Scientist: The target is the calponin-homology domain of human plastin-3: LSPEELLLRWANFHLENSGWQKINNFSADIKDSKAYFHLLNQIAPKGQKEGEPRIDINMSGFNETDDLKRAESMLQQADKLGCRQFVTPADVVSGNPKLNLAFVANLFNKYP

The starting nanobody, numbered sequentially along its chain, is: EVQLVESGGGLVQPGGSLTLSCAASGFTVSGSNMAWYRQAPGKKRELVAGIYQGGTLDYMDSVKGRFTISRDNAKNSVYLQMNSLRAEDTAVYYCAAFGVSYSPYAYWGQGTLVTVSS

Modelled complex:
């Protein structure tokens, strides 16, 4: 499996469990940040294991109508996981394939 | 070795103030996500406030406007200023560090007790 194909399968596993729709890429399909909100919420530690912090993802930004503001809100949630790296809000909204792939790869490396 | 040492807890009357301190060693607080959690008897440990490496500040709703988290990188320390304290704020307060490695687990301090009572 290519790294991108592995990451898509991983992301879609979580998106399906959240009740969100599958994505086919980390470019056009993530530009509205909505899949990312669901992915972050799924992978965040729930505080159920000893030593594990409970990290709650605030989904309120999901409903923001401005794409850049929604991406900023999403990245603030990623920061809670130590994962605000590689992308700016503009990179998410533009669907920059290399930077969004790096962002998702980092999520996988920290929360596989 | 990573260590977090909390201090500043105590008995305070409602409406009073306390400052909690968390001295870190074995890593740099500026490169980590730092947070205060609290646990009241019979309750689950809950986030109070977080200061994250990308600049995000996070507060639970019930403490917004009353508590302020801050970081002093020169002292490698994190603080929680608690104002307008209420009985519901009574808990053991824990400093936590996470995002330091590829582990989903946090490093935790020993806790410092805050009691808000008349």
């Amino acid at each position: 499996l290519s790294p991108e194909e592995l990451l898509l399968r991983w992301a879609n596993f979580h998106l399906e469990n959240s009740g969100w729709q599958k994505i086919n890429n980390f470019s056009a399909d993530i530009k509205d940040s909505k899949a990312y909100f669901h992915l972050l919420n799924q992978i965040a530690p729930k505080g159920q294991k000893e030593g594990e912090p409970r990290i709650d993802i605030n989904m309120s930004g999901f409903n923001e109508t401005d794409d850049l503001k929604r991406a900023e809100s999403m990245l603030q949630q990623a920061d809670k996981l130590g994962c605000r790296q590689f992308v700016t809000p503009a990179d998410v909204v533009s669907g920059n394939p290399k930077l969004n792939l790096a962002f998702v790869a980092n999520l996988f490396n920290k929360y596989p | 070795e990573v260590q977090l040492v909390e201090s500043g807890g105590g008995l305070v009357q409602p409406g009073g103030s306390l400052t909690l301190s968390c001295a870190a060693s074995g890593f740099t607080v500026s490169g980590s996500n730092m947070a205060w959690y609290r646990q009241a008897p019979g309750k689950k440990r809950e986030l109070v406030a977080g200061i994250y490496q990308g600049g995000t500040l996070d507060y639970m709703d019930s403490v917004k406007g009353r508590f302020t988290i801050s970081r002093d990188n020169a002292k490698n320390s994190v603080y929680l200023q608690m104002n307008s304290l209420r009985a519901e704020d009574t808990a053991v307060y824990y400093c936590a560090a996470f995002g330091v490695s590829y582990s989903p687990y946090a490093y935790w301090g020993q806790g410092t007790l805050v009691t808000v009572s008349s």

Colleague: All the structures and effects here are computed predictions, untested by experiment.

Scientist: What does the substitution Y105S in the binder's CDR3 do?

Colleague: Predicted affinity is higher, making this the best design so far. The tyrosine lies against the target's K49, G51 and E52, whereas serine only grazes that loop. Meanwhile, the backbone of binder G99 gains a hydrogen bond to target K110, and binder P104 meets target P45. Removing the ring may let CDR3 settle more favorably.

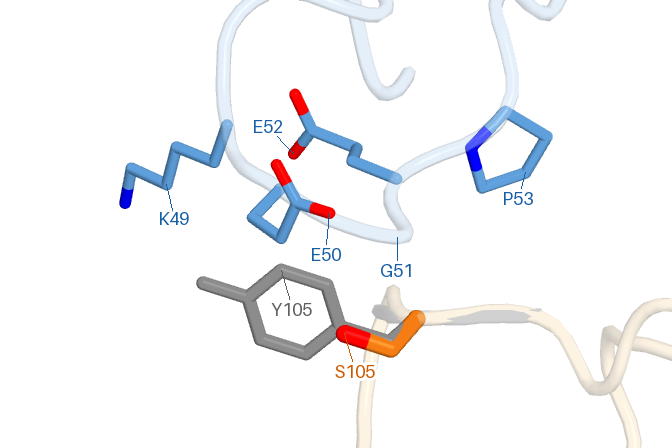
Y105S beside target K49 to P53, with the old side chain gray, the new one orange and target residues blue. These views use one predicted model apiece and draw its polar contacts as dashes; the text follows the consensus of the predictions, so the two can differ.

Scientist: Keeping S105, what about Y52N in CDR2?

Colleague: It scores far below the best design so far and is dropped. The tyrosine rests on target D79 and K80, and with asparagine the binder has no reliable placement. A small amide probably cannot replace the ring's broad packing surface.

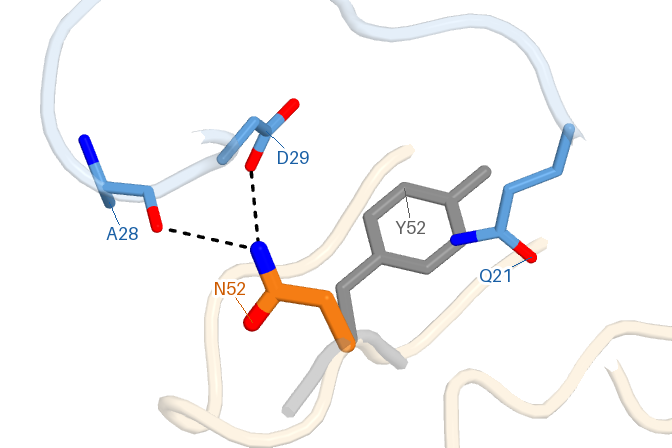
Y52N, with the old binder overlaid on the new pose and target Q21, A28 and D29 drawn.

Scientist: How does Q53T/G99R/V100G fare?

Colleague: Predicted affinity is slightly lower, so the set is not kept. In CDR2, Q53 brushes target D79 and Q85, while threonine brushes only D79. In CDR3, position 99 loses its backbone hydrogen bond to target K110, and position 100 its faint touch there. Binder D58 and S101 gain packing on target K80 and K110 respectively, perhaps softening the loss. This step alone cannot separate the substitutions.

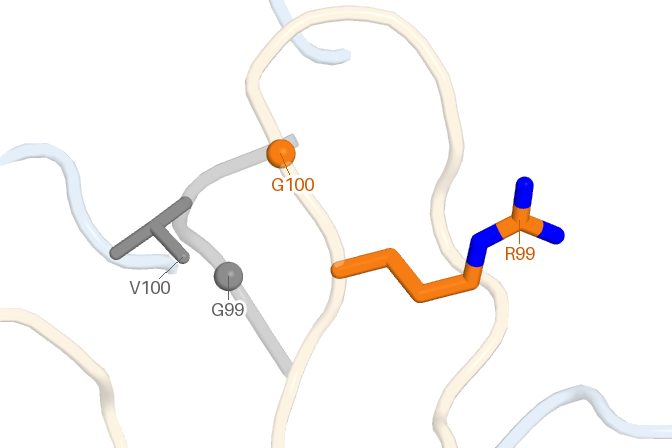
G99R and V100G in overlaid binders, with no target residue near enough to draw.

Scientist: And Q53H/G99L/P104I?

Colleague: That scores far below the Y105S design, which stays. Beforehand, binder Q53 grazes the target, G99 bonds to target K110, and P104 sits against target P45 and Y111. Afterwards, the pose is too uncertain to assign contacts. Replacing both a flexible glycine and a rigid proline could reshape CDR3, but no single substitution can be blamed.

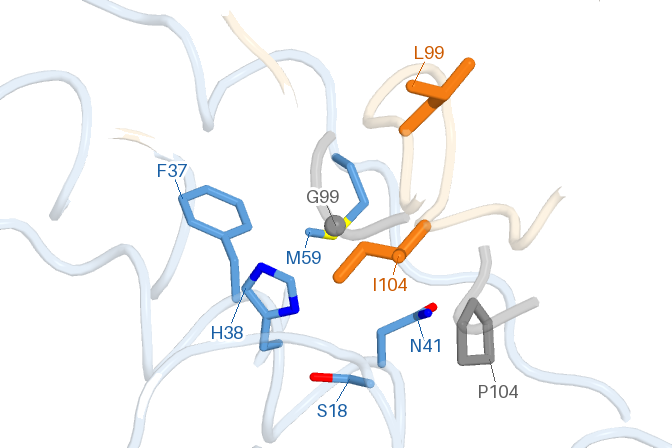
P104I and G99L in overlaid binders, with target S18, F37, H38, N41 and M59.

Scientist: What happens with S105A?

Colleague: Predicted affinity is about the same, and serine is retained. Alanine gives up serine's light touches on target E50 to P53. Binder P104 leaves target P45, and binder A106 loses its backbone bond to target G51, while framework W108 gains packing on that glycine. The serine hydroxyl seems dispensable, suggesting that small size is what matters here.

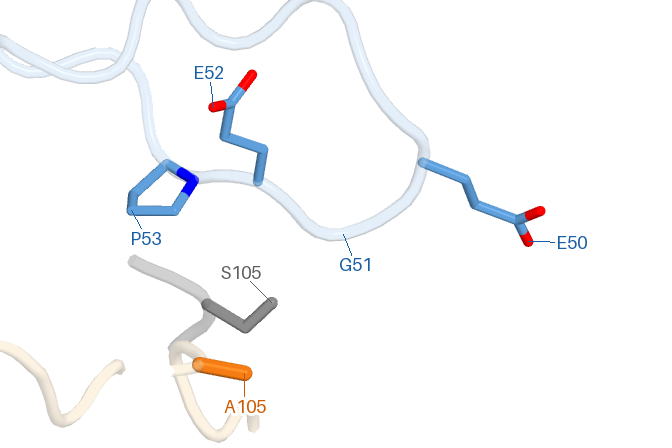
S105A beside target E50, G51, E52 and P53.

Scientist: What about S101G, also in CDR3?

Colleague: It scores below the best design so far and is set aside. Serine only skims target K110, and glycine has no stable contact. The losses spread further: binder G99 and A106 lose their hydrogen bonds to target K110 and G51, and binder P104 leaves target P45. Extra backbone freedom here may loosen the loop.

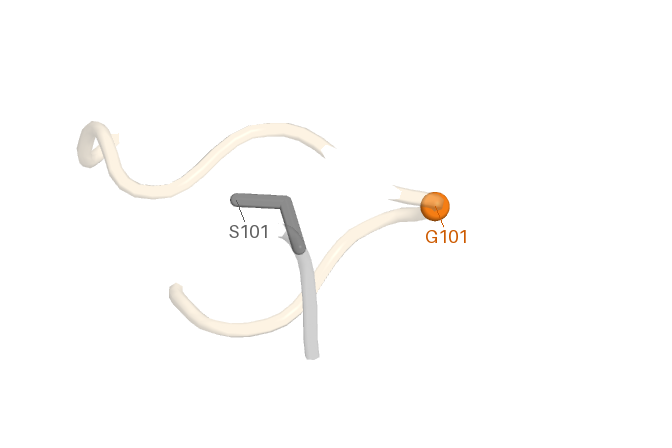
S101G in overlaid binders, with no target residue near enough to draw.

Scientist: What does F98L do at the base of CDR3?

Colleague: Predicted affinity is slightly higher, so F98L/Y105S becomes the best design so far. Phenylalanine covers target P53 and I55, while leucine, still hydrophobic but smaller, reaches only P53. The bond from binder G99 to target K110 also goes, as does the packing of binder P104 on target P45. These contacts do not explain the gain.

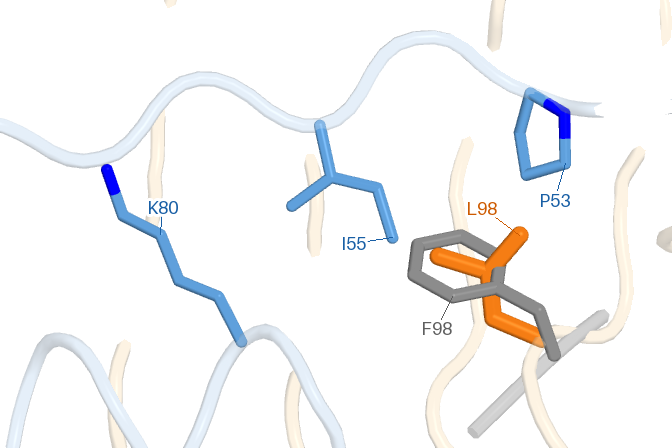
F98L with target P53, I55 and K80.

Scientist: On that background, how does G99R do alone?

Colleague: It scores about level, so glycine stays. G99 has no lasting contact in this design, whereas arginine hydrogen-bonds to the backbone of target K110 and lies against Y111. Binder A106 loses its backbone bond to target G51, so gains and losses may cancel.

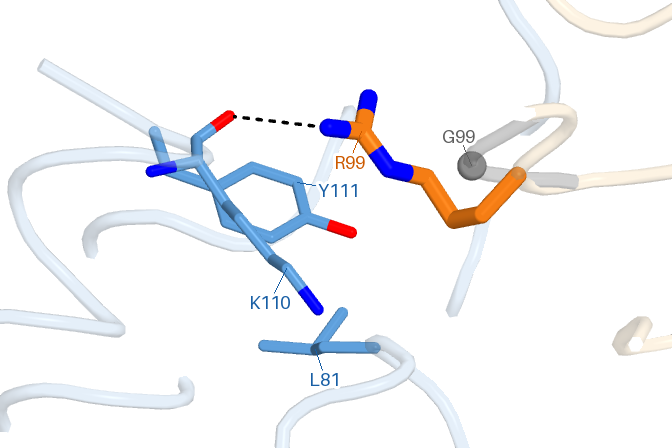
G99R with target L81, K110 and Y111.

Scientist: What comes of Q53T/L98F/V100G?

Colleague: It scores slightly above the best design so far and replaces it, giving Q53T/V100G/Y105S relative to the start. The restored phenylalanine again spans target P53 and I55. Binder T53 just touches target D79, and binder G100 just touches target K110. Binder G99 regains its bond to K110, while binder S103 now packs against K110 and hydrogen-bonds to target Y111.

The credit belongs to the set. However, this design differs from the earlier Q53T/G99R/V100G variant only at position 99, so glycine appears preferable to arginine in this setting.

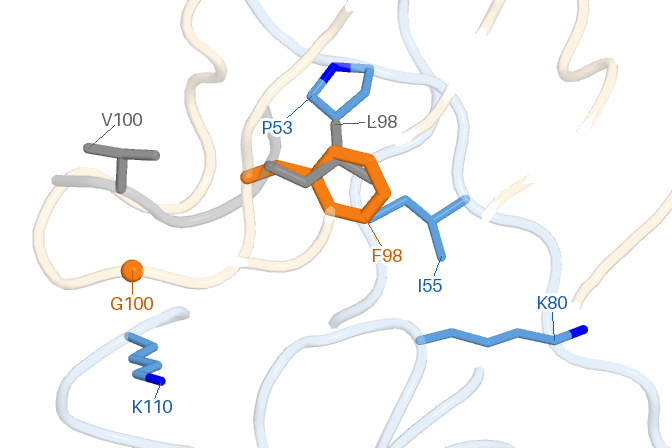
L98F and V100G with target P53, I55, K80 and K110.

Scientist: From there, what does S103D do in CDR3?

Colleague: Predicted affinity is slightly lower, and serine remains. Serine nestles against target K110 and Y111 and hydrogen-bonds to the latter. Aspartate holds neither, although its charge might seem suited to the lysine. Binder Y102 gains contact with target N109, but binder F98 and P104 lose target P53 and E52 respectively. The carboxylate may prefer water to this snug position.

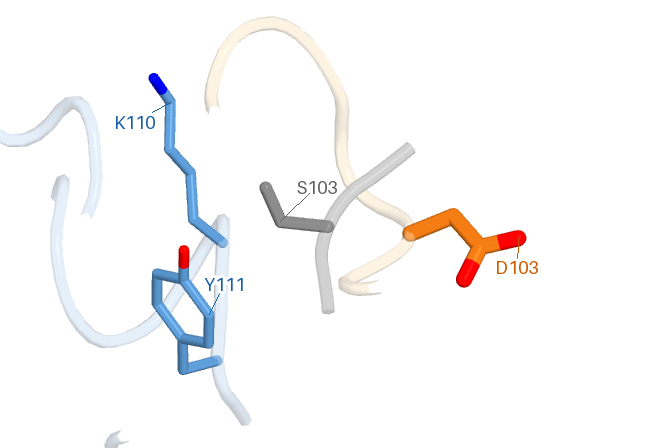
S103D beside target K110 and Y111.

Scientist: How about N33K/D58Y/S103T, spanning all three CDRs?

Colleague: It scores far below the best design so far and is discarded. Binder N33 normally hydrogen-bonds to the backbone of target D79 and K80, binder D58 forms a salt bridge with K80, and binder S103 engages target K110 and Y111. The variant has no dependable pose. Adding a positive charge and removing a negative one near the target's K80 is plausibly unfavorable, though the individual effects are unresolved.

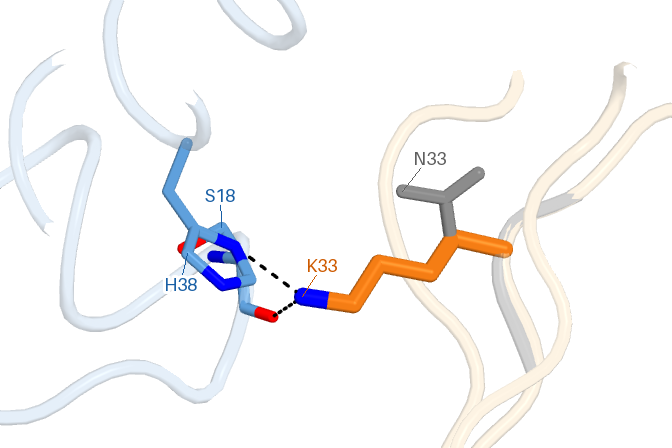
N33K in overlaid binders, with target S18 and H38.

Scientist: And G100V/S105Y/A106F, all in CDR3?

Colleague: Predicted affinity is far lower, so none is carried forward. The light contacts at binder positions 100 and 105 disappear. Alanine 106 sits on target P53 and pairs its backbone with target G51; phenylalanine touches target P45 and P53 but lacks that hydrogen bond. Binder F98 also leaves P53, and binder G99 and S103 let go of target K110. The combined bulk may push the loop out of place.

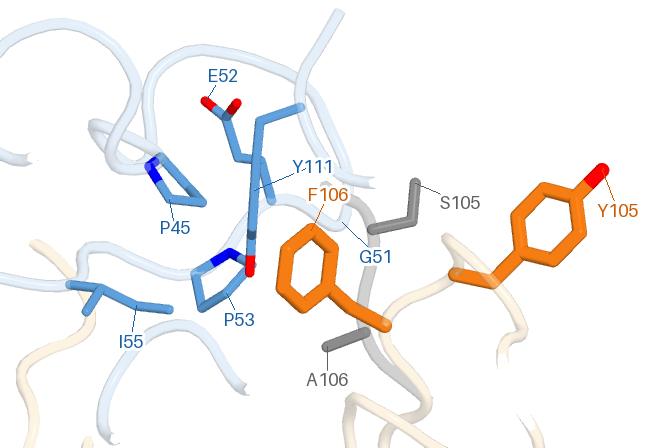
A106F and S105Y with target P45, G51, E52, P53, I55 and Y111.

Scientist: What does G99L do by itself?

Colleague: It scores far below the glycine version, which is kept. The backbone bond to target K110 disappears, and leucine finds no stable partner. Binder S103 loses its packing on K110 and its bond to target Y111, and binder F98 leaves target I55. New packing on target Q76, K80 and N109 apparently does not compensate. This arrangement of CDR3 may depend on glycine's small size or backbone freedom.

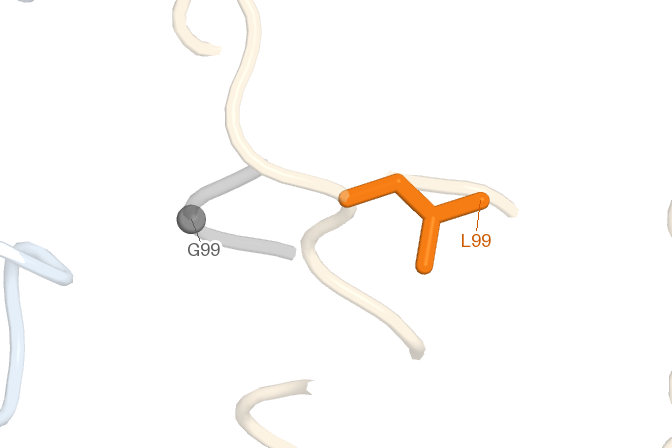
G99L in overlaid binders, with no target residue near enough to draw.

Scientist: And G99Y?

Colleague: Predicted affinity is lower, so glycine stays again. Tyrosine makes no persistent contact, the bond to target K110 is lost, and binder S103 loses its hold on target K110 and Y111. Binder T56, D58 and S101 gain some packing. Tyrosine costs less than leucine, and arginine is tolerated in one background, so size alone cannot be the explanation. The surrounding loop probably matters too.

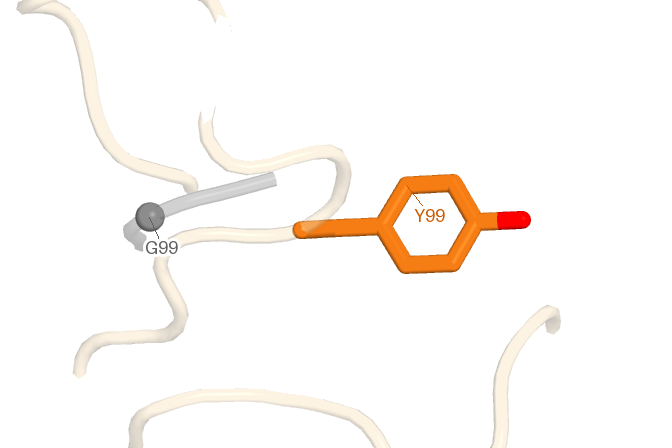
G99Y in overlaid binders, with no target residue near enough to draw.

Scientist: Which design is best overall?

Colleague: Q53T/V100G/Y105S, with a confidently modelled interface and a predicted affinity far higher than at the start. Its sequence is: EVQLVESGGGLVQPGGSLTLSCAASGFTVSGSNMAWYRQAPGKKRELVAGIYTGGTLDYMDSVKGRFTISRDNAKNSVYLQMNSLRAEDTAVYYCAAFGGSYSPSAYWGQGTLVTVSS

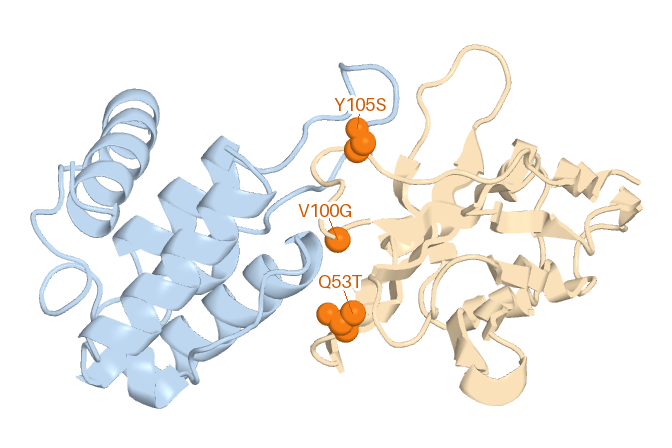
The whole final complex, with the target pale blue, the binder pale orange and Q53T/V100G/Y105S as orange spheres.

Scientist: What does this target want from a binder?

Colleague: Around target D79 and K80, the predictions favor an aromatic ring at binder position 52 amid polar partners: the amide of N33, the acid of D58, and hydrogen bonds from G54, G55 and T56. Of these, only Y52 is examined alone.

Along the target loop from G51 to I55, they favor hydrophobic phenylalanine or leucine at binder position 98 and small serine or alanine at 105. Binder A106 and the unvaried framework residues Y37 and W108 hydrogen-bond to that loop's backbone. At target K110 and Y111, the favored binder offers glycine at 99, a small hydroxyl side chain at 103 and proline at 104.

The predictions argue against giving the binder asparagine at 52, leucine or tyrosine at 99, glycine at 101 and, mildly, aspartate at 103. They also disfavor N33K/D58Y/S103T as a set, and combined bulk at 100, 105 and 106.